# Shaping a Minibinder for a Bacterial PTS EIIB Domain

Our target is a bacterial PTS EIIB type-4 domain-containing protein, possibly just one domain of it: MVLVRIDDRLLHGQIVEAWVPYCKATCIIVANDEAKKNRVQRLAIESCASRTLTVKVDAVEESVQDAGSEALERERIIVLFSTLKDLIHAYDRGFRFSCINIGNIHHNGFGKQLAKSVYIDKEDEDIIKNLVSLGIDLDIRAVPWDKPVKVMG

We start from this 80-residue minibinder: MSKKKKFALRALKEMNKFLVKEKFYGEKLAKKYEKKAEELTADEINELMAYILDKKAKDNPELRERAQKLLKKFYEEFGN

Folding the sequences together gives this model.
Amino acid sequence: MVLVRIDDRLLHGQIVEAWVPYCKATCIIVANDEAKKNRVQRLAIESCASRTLTVKVDAVEESVQDAGSEALERERIIVLFSTLKDLIHAYDRGFRFSCINIGNIHHNGFGKQLAKSVYIDKEDEDIIKNLVSLGIDLDIRAVPWDKPVKVMG
Amino acid sequence: MSKKKKFALRALKEMNKFLVKEKFYGEKLAKKYEKKAEELTADEINELMAYILDKKAKDNPELRERAQKLLKKFYEEFGN
């Protein structure tokens, strides 16, 4: 895996145009139960694929197995979750990472603002504290060329 | 093809013209949406348009509102 990102927009043009080339990614796994079940959402997400970029839509639990699979062993994988809650669900199922990128969490503008596009509620704050206690680095920025916001705590 | 589906496809094409002109996404992605929409029902095409505006324009509320107004005007003029 080359990037684990939280983005409540899931897969969109800024990921394809900025993060994919920055990470030299060859595969994106969108880990989202709702998107997996919904034919229209899957179609919208999978349409972002290209000759050099595979796009998969997985249920959260499926993404844990896919990301660790031999089929994707040689791939440079970006994994996208829409929420920190889904990331923790994947972690509880054996998903492991040393750093997460938090790019978009909006909550309709409610909660504590950590960055222009990042608002966290109490549940998010508790998850962030747990991730920091586990030694996981937080990278809060929307695009690779922004300076990350540091969350010390 | 039903009258509702033909109308939904026209609405999608109008929304795509607007979003491509505003450089929200490229013509290649717009054409993929239009081609895949041929396999969808009218209701699914409307859901696709709503999904695009909700997920892809979330950080640009002015663009989202302009796209919604364009679609509302389109439905008012042609949506019998």

The site has two parts. One is the target stretch from N38 to C48, mostly helical, where V40, L43 and A44 offer nonpolar surface between R39 and S47. The other is a more polar patch around D8, R9 and H106. The binder approaches with its second and third helices and adjoining loops.

Every complex here is a computer model, and every binding outcome a prediction rather than a measurement. Each step substitutes binder residues in the parent sequence, meaning the best design so far.

## 1. K36->P and E44->L

Binder K36, in helix 2, rests against target L43. Binder E44, in helix 3, forms a salt bridge with target R39 and touches V40. The pair is predicted to impair binding severely, and no reliable binding arrangement emerges. Proline may disrupt the helix, and leucine cannot pair with arginine, but we cannot divide the blame. We keep the starting design.

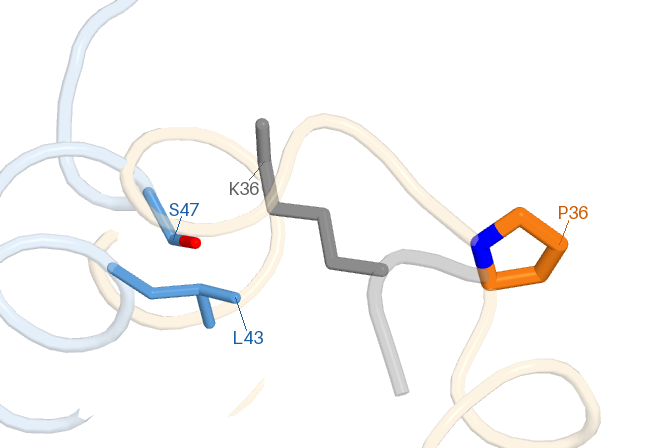
K36->P, laid onto the earlier design's pose near target L43 and S47, with the old side chain gray, the new one orange and target residues blue. The close-ups each come from a single predicted structure, whose polar contacts are dashed; the text goes by what most predictions agree on, which may be fewer bonds.

## 2. K56->N

Binder K56, at the end of helix 3, hydrogen-bonds through its backbone to target R9. The variant is a far better predicted binder and becomes the parent sequence. Yet N56 only grazes R9, while binder K58 now lies against target D8. These contacts hardly explain so large a gain; removing a positive charge near an arginine may help.

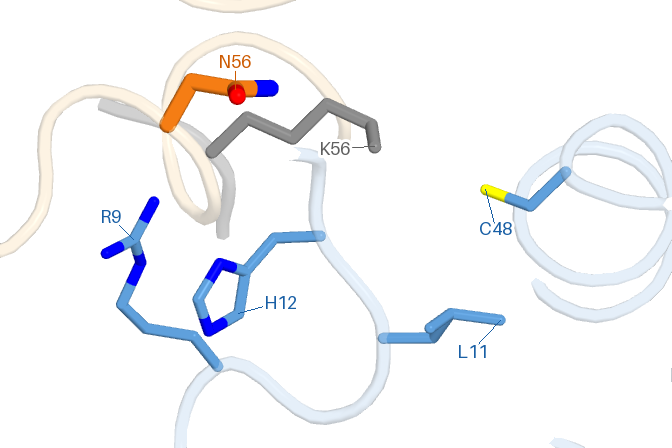
K56->N with target R9, L11, H12 and C48.

## 3. E44->G and K55->E

Binder E44 pairs with target R39, while K55, in helix 3, touches R9 and hydrogen-bonds to the target's D8 backbone. The result is far inferior by the score, with no dependable placement, and is dropped. Glycine forfeits the salt bridge and may loosen the helix; glutamate brings negative charge near D8. Either could be responsible.

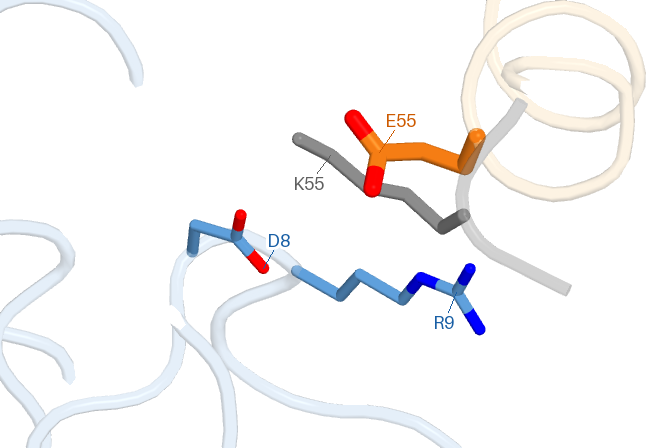
K55->E with target D8 and R9.

## 4. E39->D

Binder E39, at the end of helix 2, makes a backbone hydrogen bond to target R39. Shortening it is predicted to diminish binding, so glutamate stays. Aspartate scarcely reaches the arginine, and amid other shifts binder K55 loses its bond to target D8. The side chain may influence where the backbone sits.

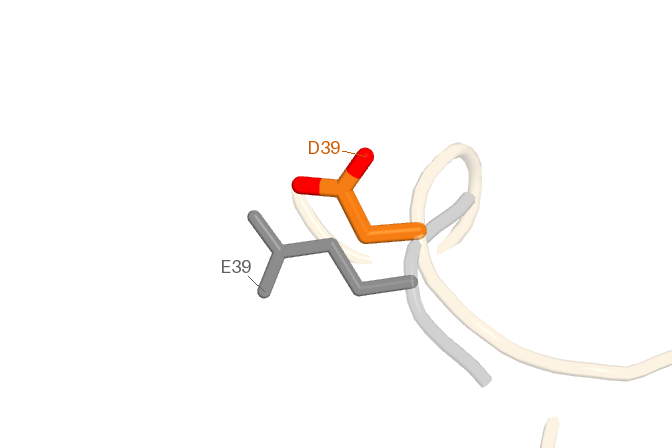
E39->D, with no target residue close enough to draw.

## 5. Y51->I

In helix 3, binder Y51 lies against target Q41 and A44. This substitution gives a poorer predicted binder, and we discard it. Isoleucine touches V40 and Q41 but misses A44, and binder K55 trades its hydrogen bond from target D8 to R9. The broad ring probably covers this surface better than a short, branched chain.

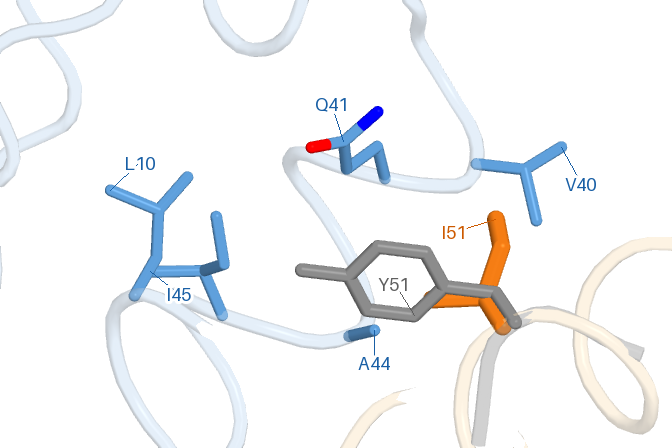
Y51->I with target L10, V40, Q41, A44 and I45.

## 6. E39->R

We return to binder E39 and its backbone bond to target R39, now reversing the charge. The change is predicted to destabilize the complex and is not kept. The two arginines hardly meet, and binder K58 loses contact with target H106. Repulsion is plausible, but aspartate also loses the bond, so charge is unlikely to be the whole story.

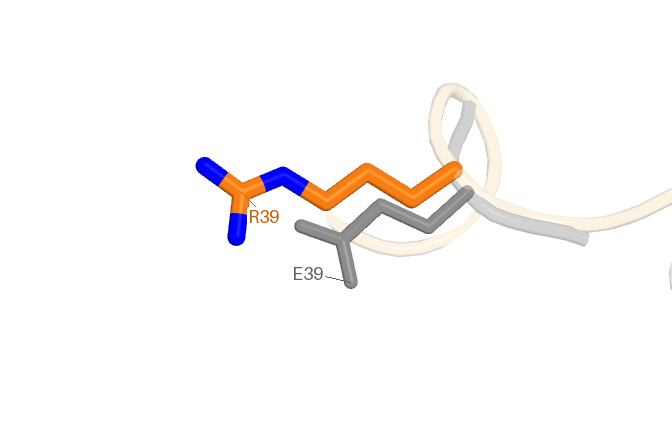
E39->R, with no target residue near enough to show.

## 7. Y33->F and L40->F

Binder Y33, in helix 2, covers target A44 and S47, and binder L40, in the following loop, touches L43. Together the substitutions are predicted to impair binding greatly, so both are dropped. F33 contacts target C48 instead, and F40 touches V40 and L43. Binder L29 and K32 lose their packing with target S47, and binder L48 with A44. Either ring may upset the fit between the helices.

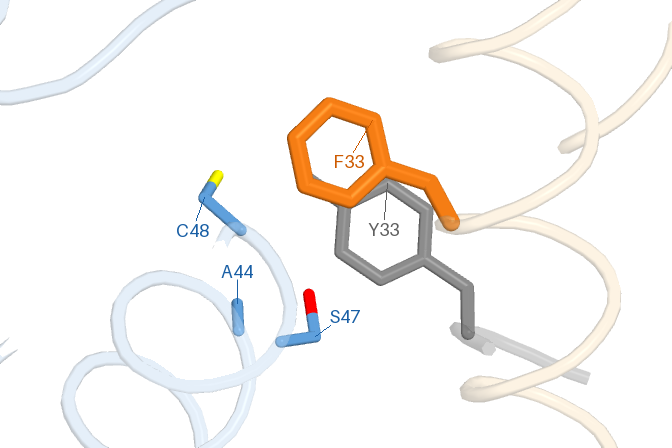
Y33->F with target A44, S47 and C48.

## 8. D59->L

In the loop after helix 3, binder D59 forms a salt bridge with target R9 and a hydrogen bond with H106. Leucine here is far inferior by the score, leaving the binder's position uncertain, and we retain aspartate. A hydrocarbon side chain can make neither interaction, which suggests that D59 is a polar anchor.

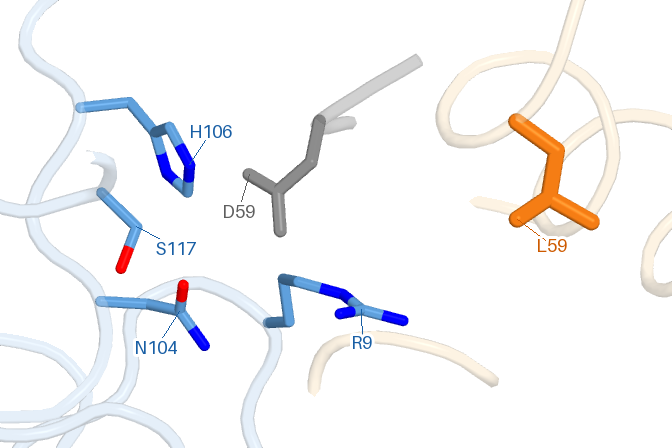
D59->L, laid onto the earlier design's pose, with target R9, N104, H106 and S117.

## 9. L19->M and N60->E

Neither binder L19, in helix 1, nor N60, in a loop, touches the target consistently. The pair is predicted to improve binding, and both enter the parent sequence. The new residues also stay off the target. Elsewhere, binder L48 gains target L43 and N56 gains a backbone bond to R9, while K58 loses its packing with D8. The benefit seems indirect, and we cannot credit either substitution alone.

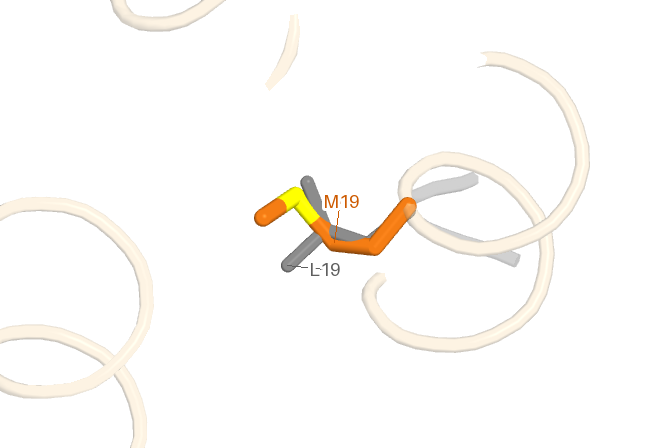
L19->M, with no target residue within drawing range.

## 10. L48->H

Binder L48, in helix 3, nestles among target V40, L43 and A44. Histidine makes a much poorer predicted binder, with no trustworthy docking, so leucine remains. The likely cost is burying a polar ring in the most hydrophobic part of the site.

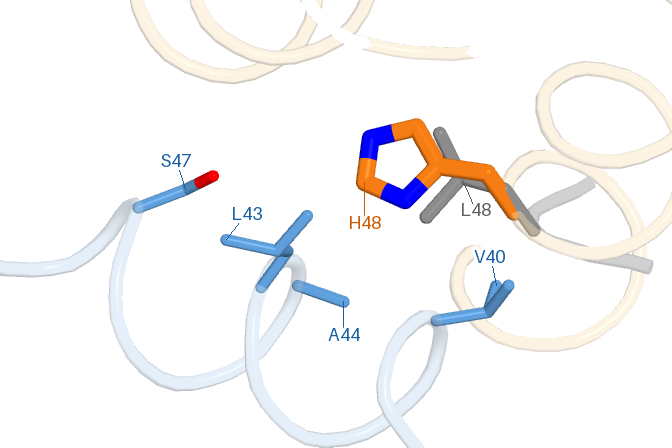
L48->H with target V40, L43, A44 and S47.

## 11. K32->S

Binder K32, in helix 2, touches target S47 and hydrogen-bonds to the backbone of A49. Serine is predicted to boost binding, and we carry it forward. It keeps the S47 contact and hydrogen-bonds to that residue's backbone instead. A small hydroxyl-bearing side chain probably suits this close approach.

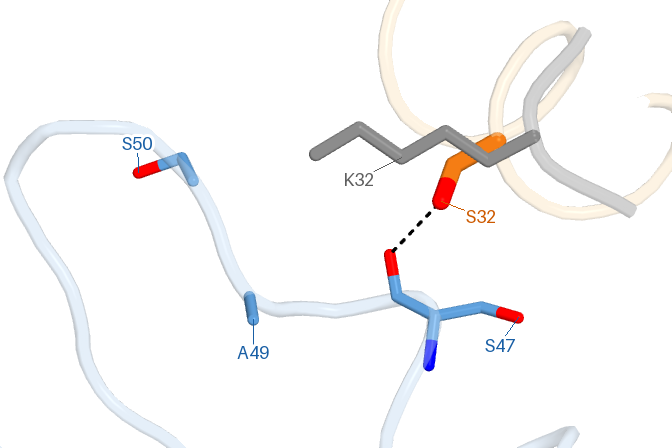
K32->S with target S47, A49 and S50.

## 12. S32->Q and E39->Q

Binder S32 bonds to the target's S47 backbone, and binder E39 to target R39. The double substitution is predicted to destabilize the complex markedly, and is set aside. Q32 touches S47 without the hydrogen bond, while Q39 keeps its backbone bond and adds contact with target L43. The lost bond is a suspect, but so is the lost charge.

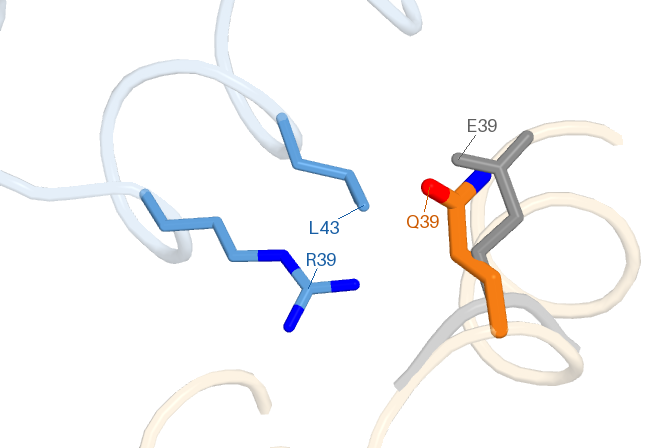
E39->Q with target R39 and L43.

## 13. Y25->L

Binder Y25, in the loop before helix 2, just brushes target G13. Leucine is predicted to diminish binding sharply, so tyrosine stays. L25 has no lasting contact with the target, and binder N56 loses its backbone bond to R9. That seems little for such a loss; the ring may support the binder's own shape.

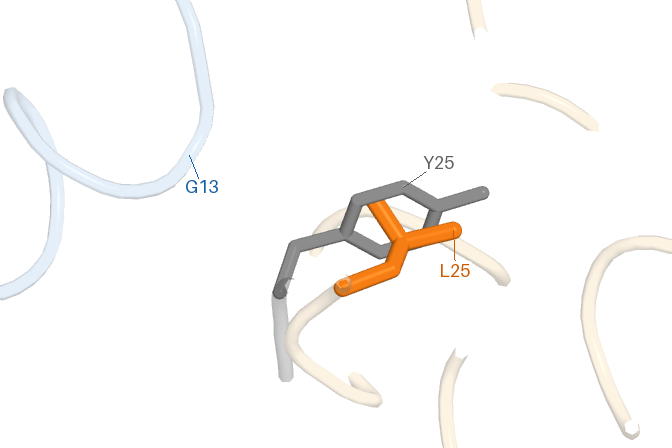
Y25->L with target G13.

## 14. S32->L

Again we replace binder S32, which touches target S47 and bonds to its backbone. This variant is a far poorer predicted binder, and we keep serine. Leucine touches S47 but cannot supply the hydrogen bond, and binder K36 loses its S47 contact. With lysine and glutamine in mind, we can infer that this position favors a short hydrogen-bond donor.

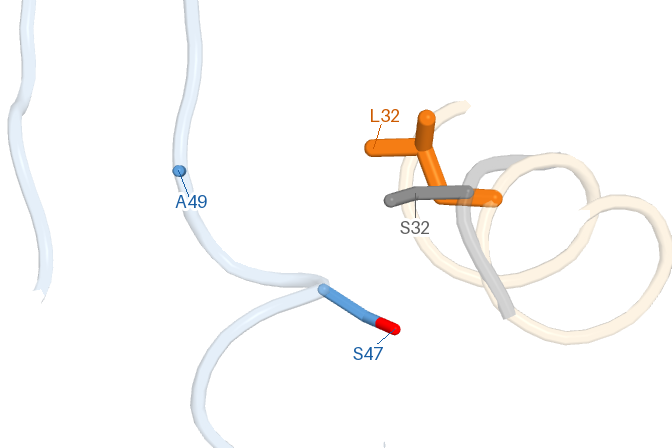
S32->L with target S47 and A49.

## 15. F7->V and K36->N

Binder F7, in helix 1, makes no persistent target contact, and K36 now leans on target S47. The variant is superior by the score and becomes the parent sequence. V7 remains away from the target, while N36 touches L43 and hydrogen-bonds to S47. That new bond is an appealing explanation, although V7 could contribute through the fold.

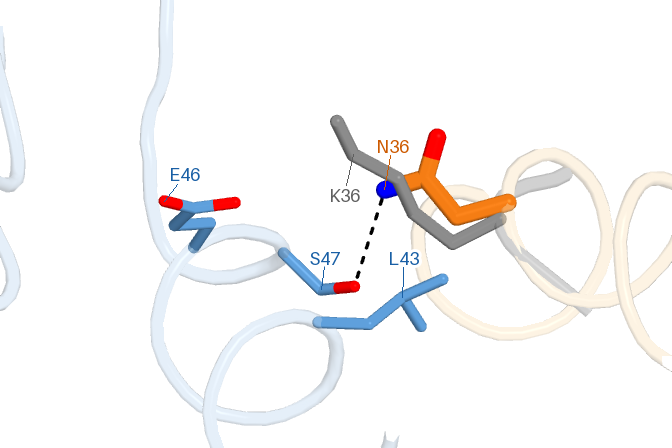
K36->N with target L43, E46 and S47.

## 16. N56->M

Binder N56 now hydrogen-bonds through its backbone to target R9, and also bonds to the backbone of target G13. Methionine is predicted to impair binding, so asparagine stays. M56 makes no sustained target contact, and binder L48 loses target L43, although K58 regains D8. Since lysine is also inferior here, a compact polar side chain seems to fit best.

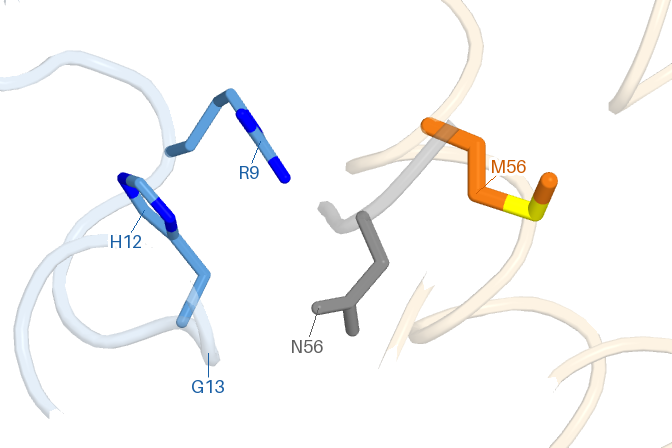
N56->M with target R9, H12 and G13.

## What this target wants

The best design is the one from step 15: MSKKKKVALRALKEMNKFMVKEKFYGEKLAKSYEKNAEELTADEINELMAYILDKNAKDEPELRERAQKLLKKFYEEFGN

It carries F7->V, L19->M, K32->S, K36->N, K56->N and N60->E. It is a far better predicted binder than the start, with a confidently modeled interface.

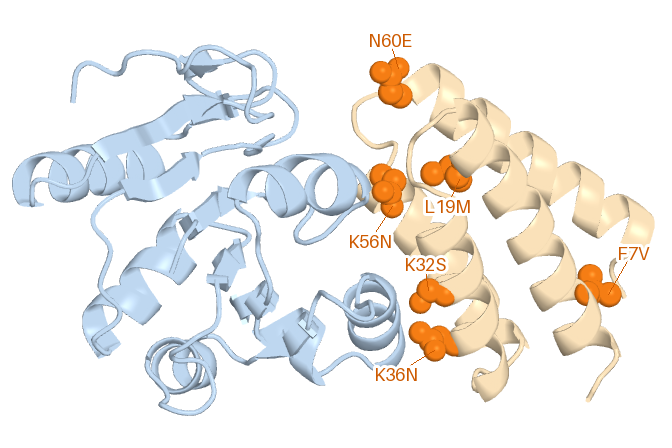
The final complex, target pale blue and binder pale orange, with side chains that differ from the start as orange spheres.

The predictions favor a hydrophobic center, with binder L48 against target V40, L43 and A44, and the ring of Y51 over Q41 and A44. Binder Y33 and L40 flank it, though they are only tested together. Around target S47, short polar side chains are favored: serine at binder position 32 and, less certainly, asparagine at 36.

At the edges, the models favor polar partners for the target's arginines. Binder D59 engages target R9 and H106, and N56 bonds to R9 and G13. Near target R39, glutamate is preferred at binder position 39, and E44 supplies a salt bridge, though it is never changed alone.

The predictions argue against a polar ring at binder position 48, bulk at 32, long side chains at 56 and a hydrophobic replacement for D59. They also favor keeping Y25, a reminder that a residue with little target contact can still matter.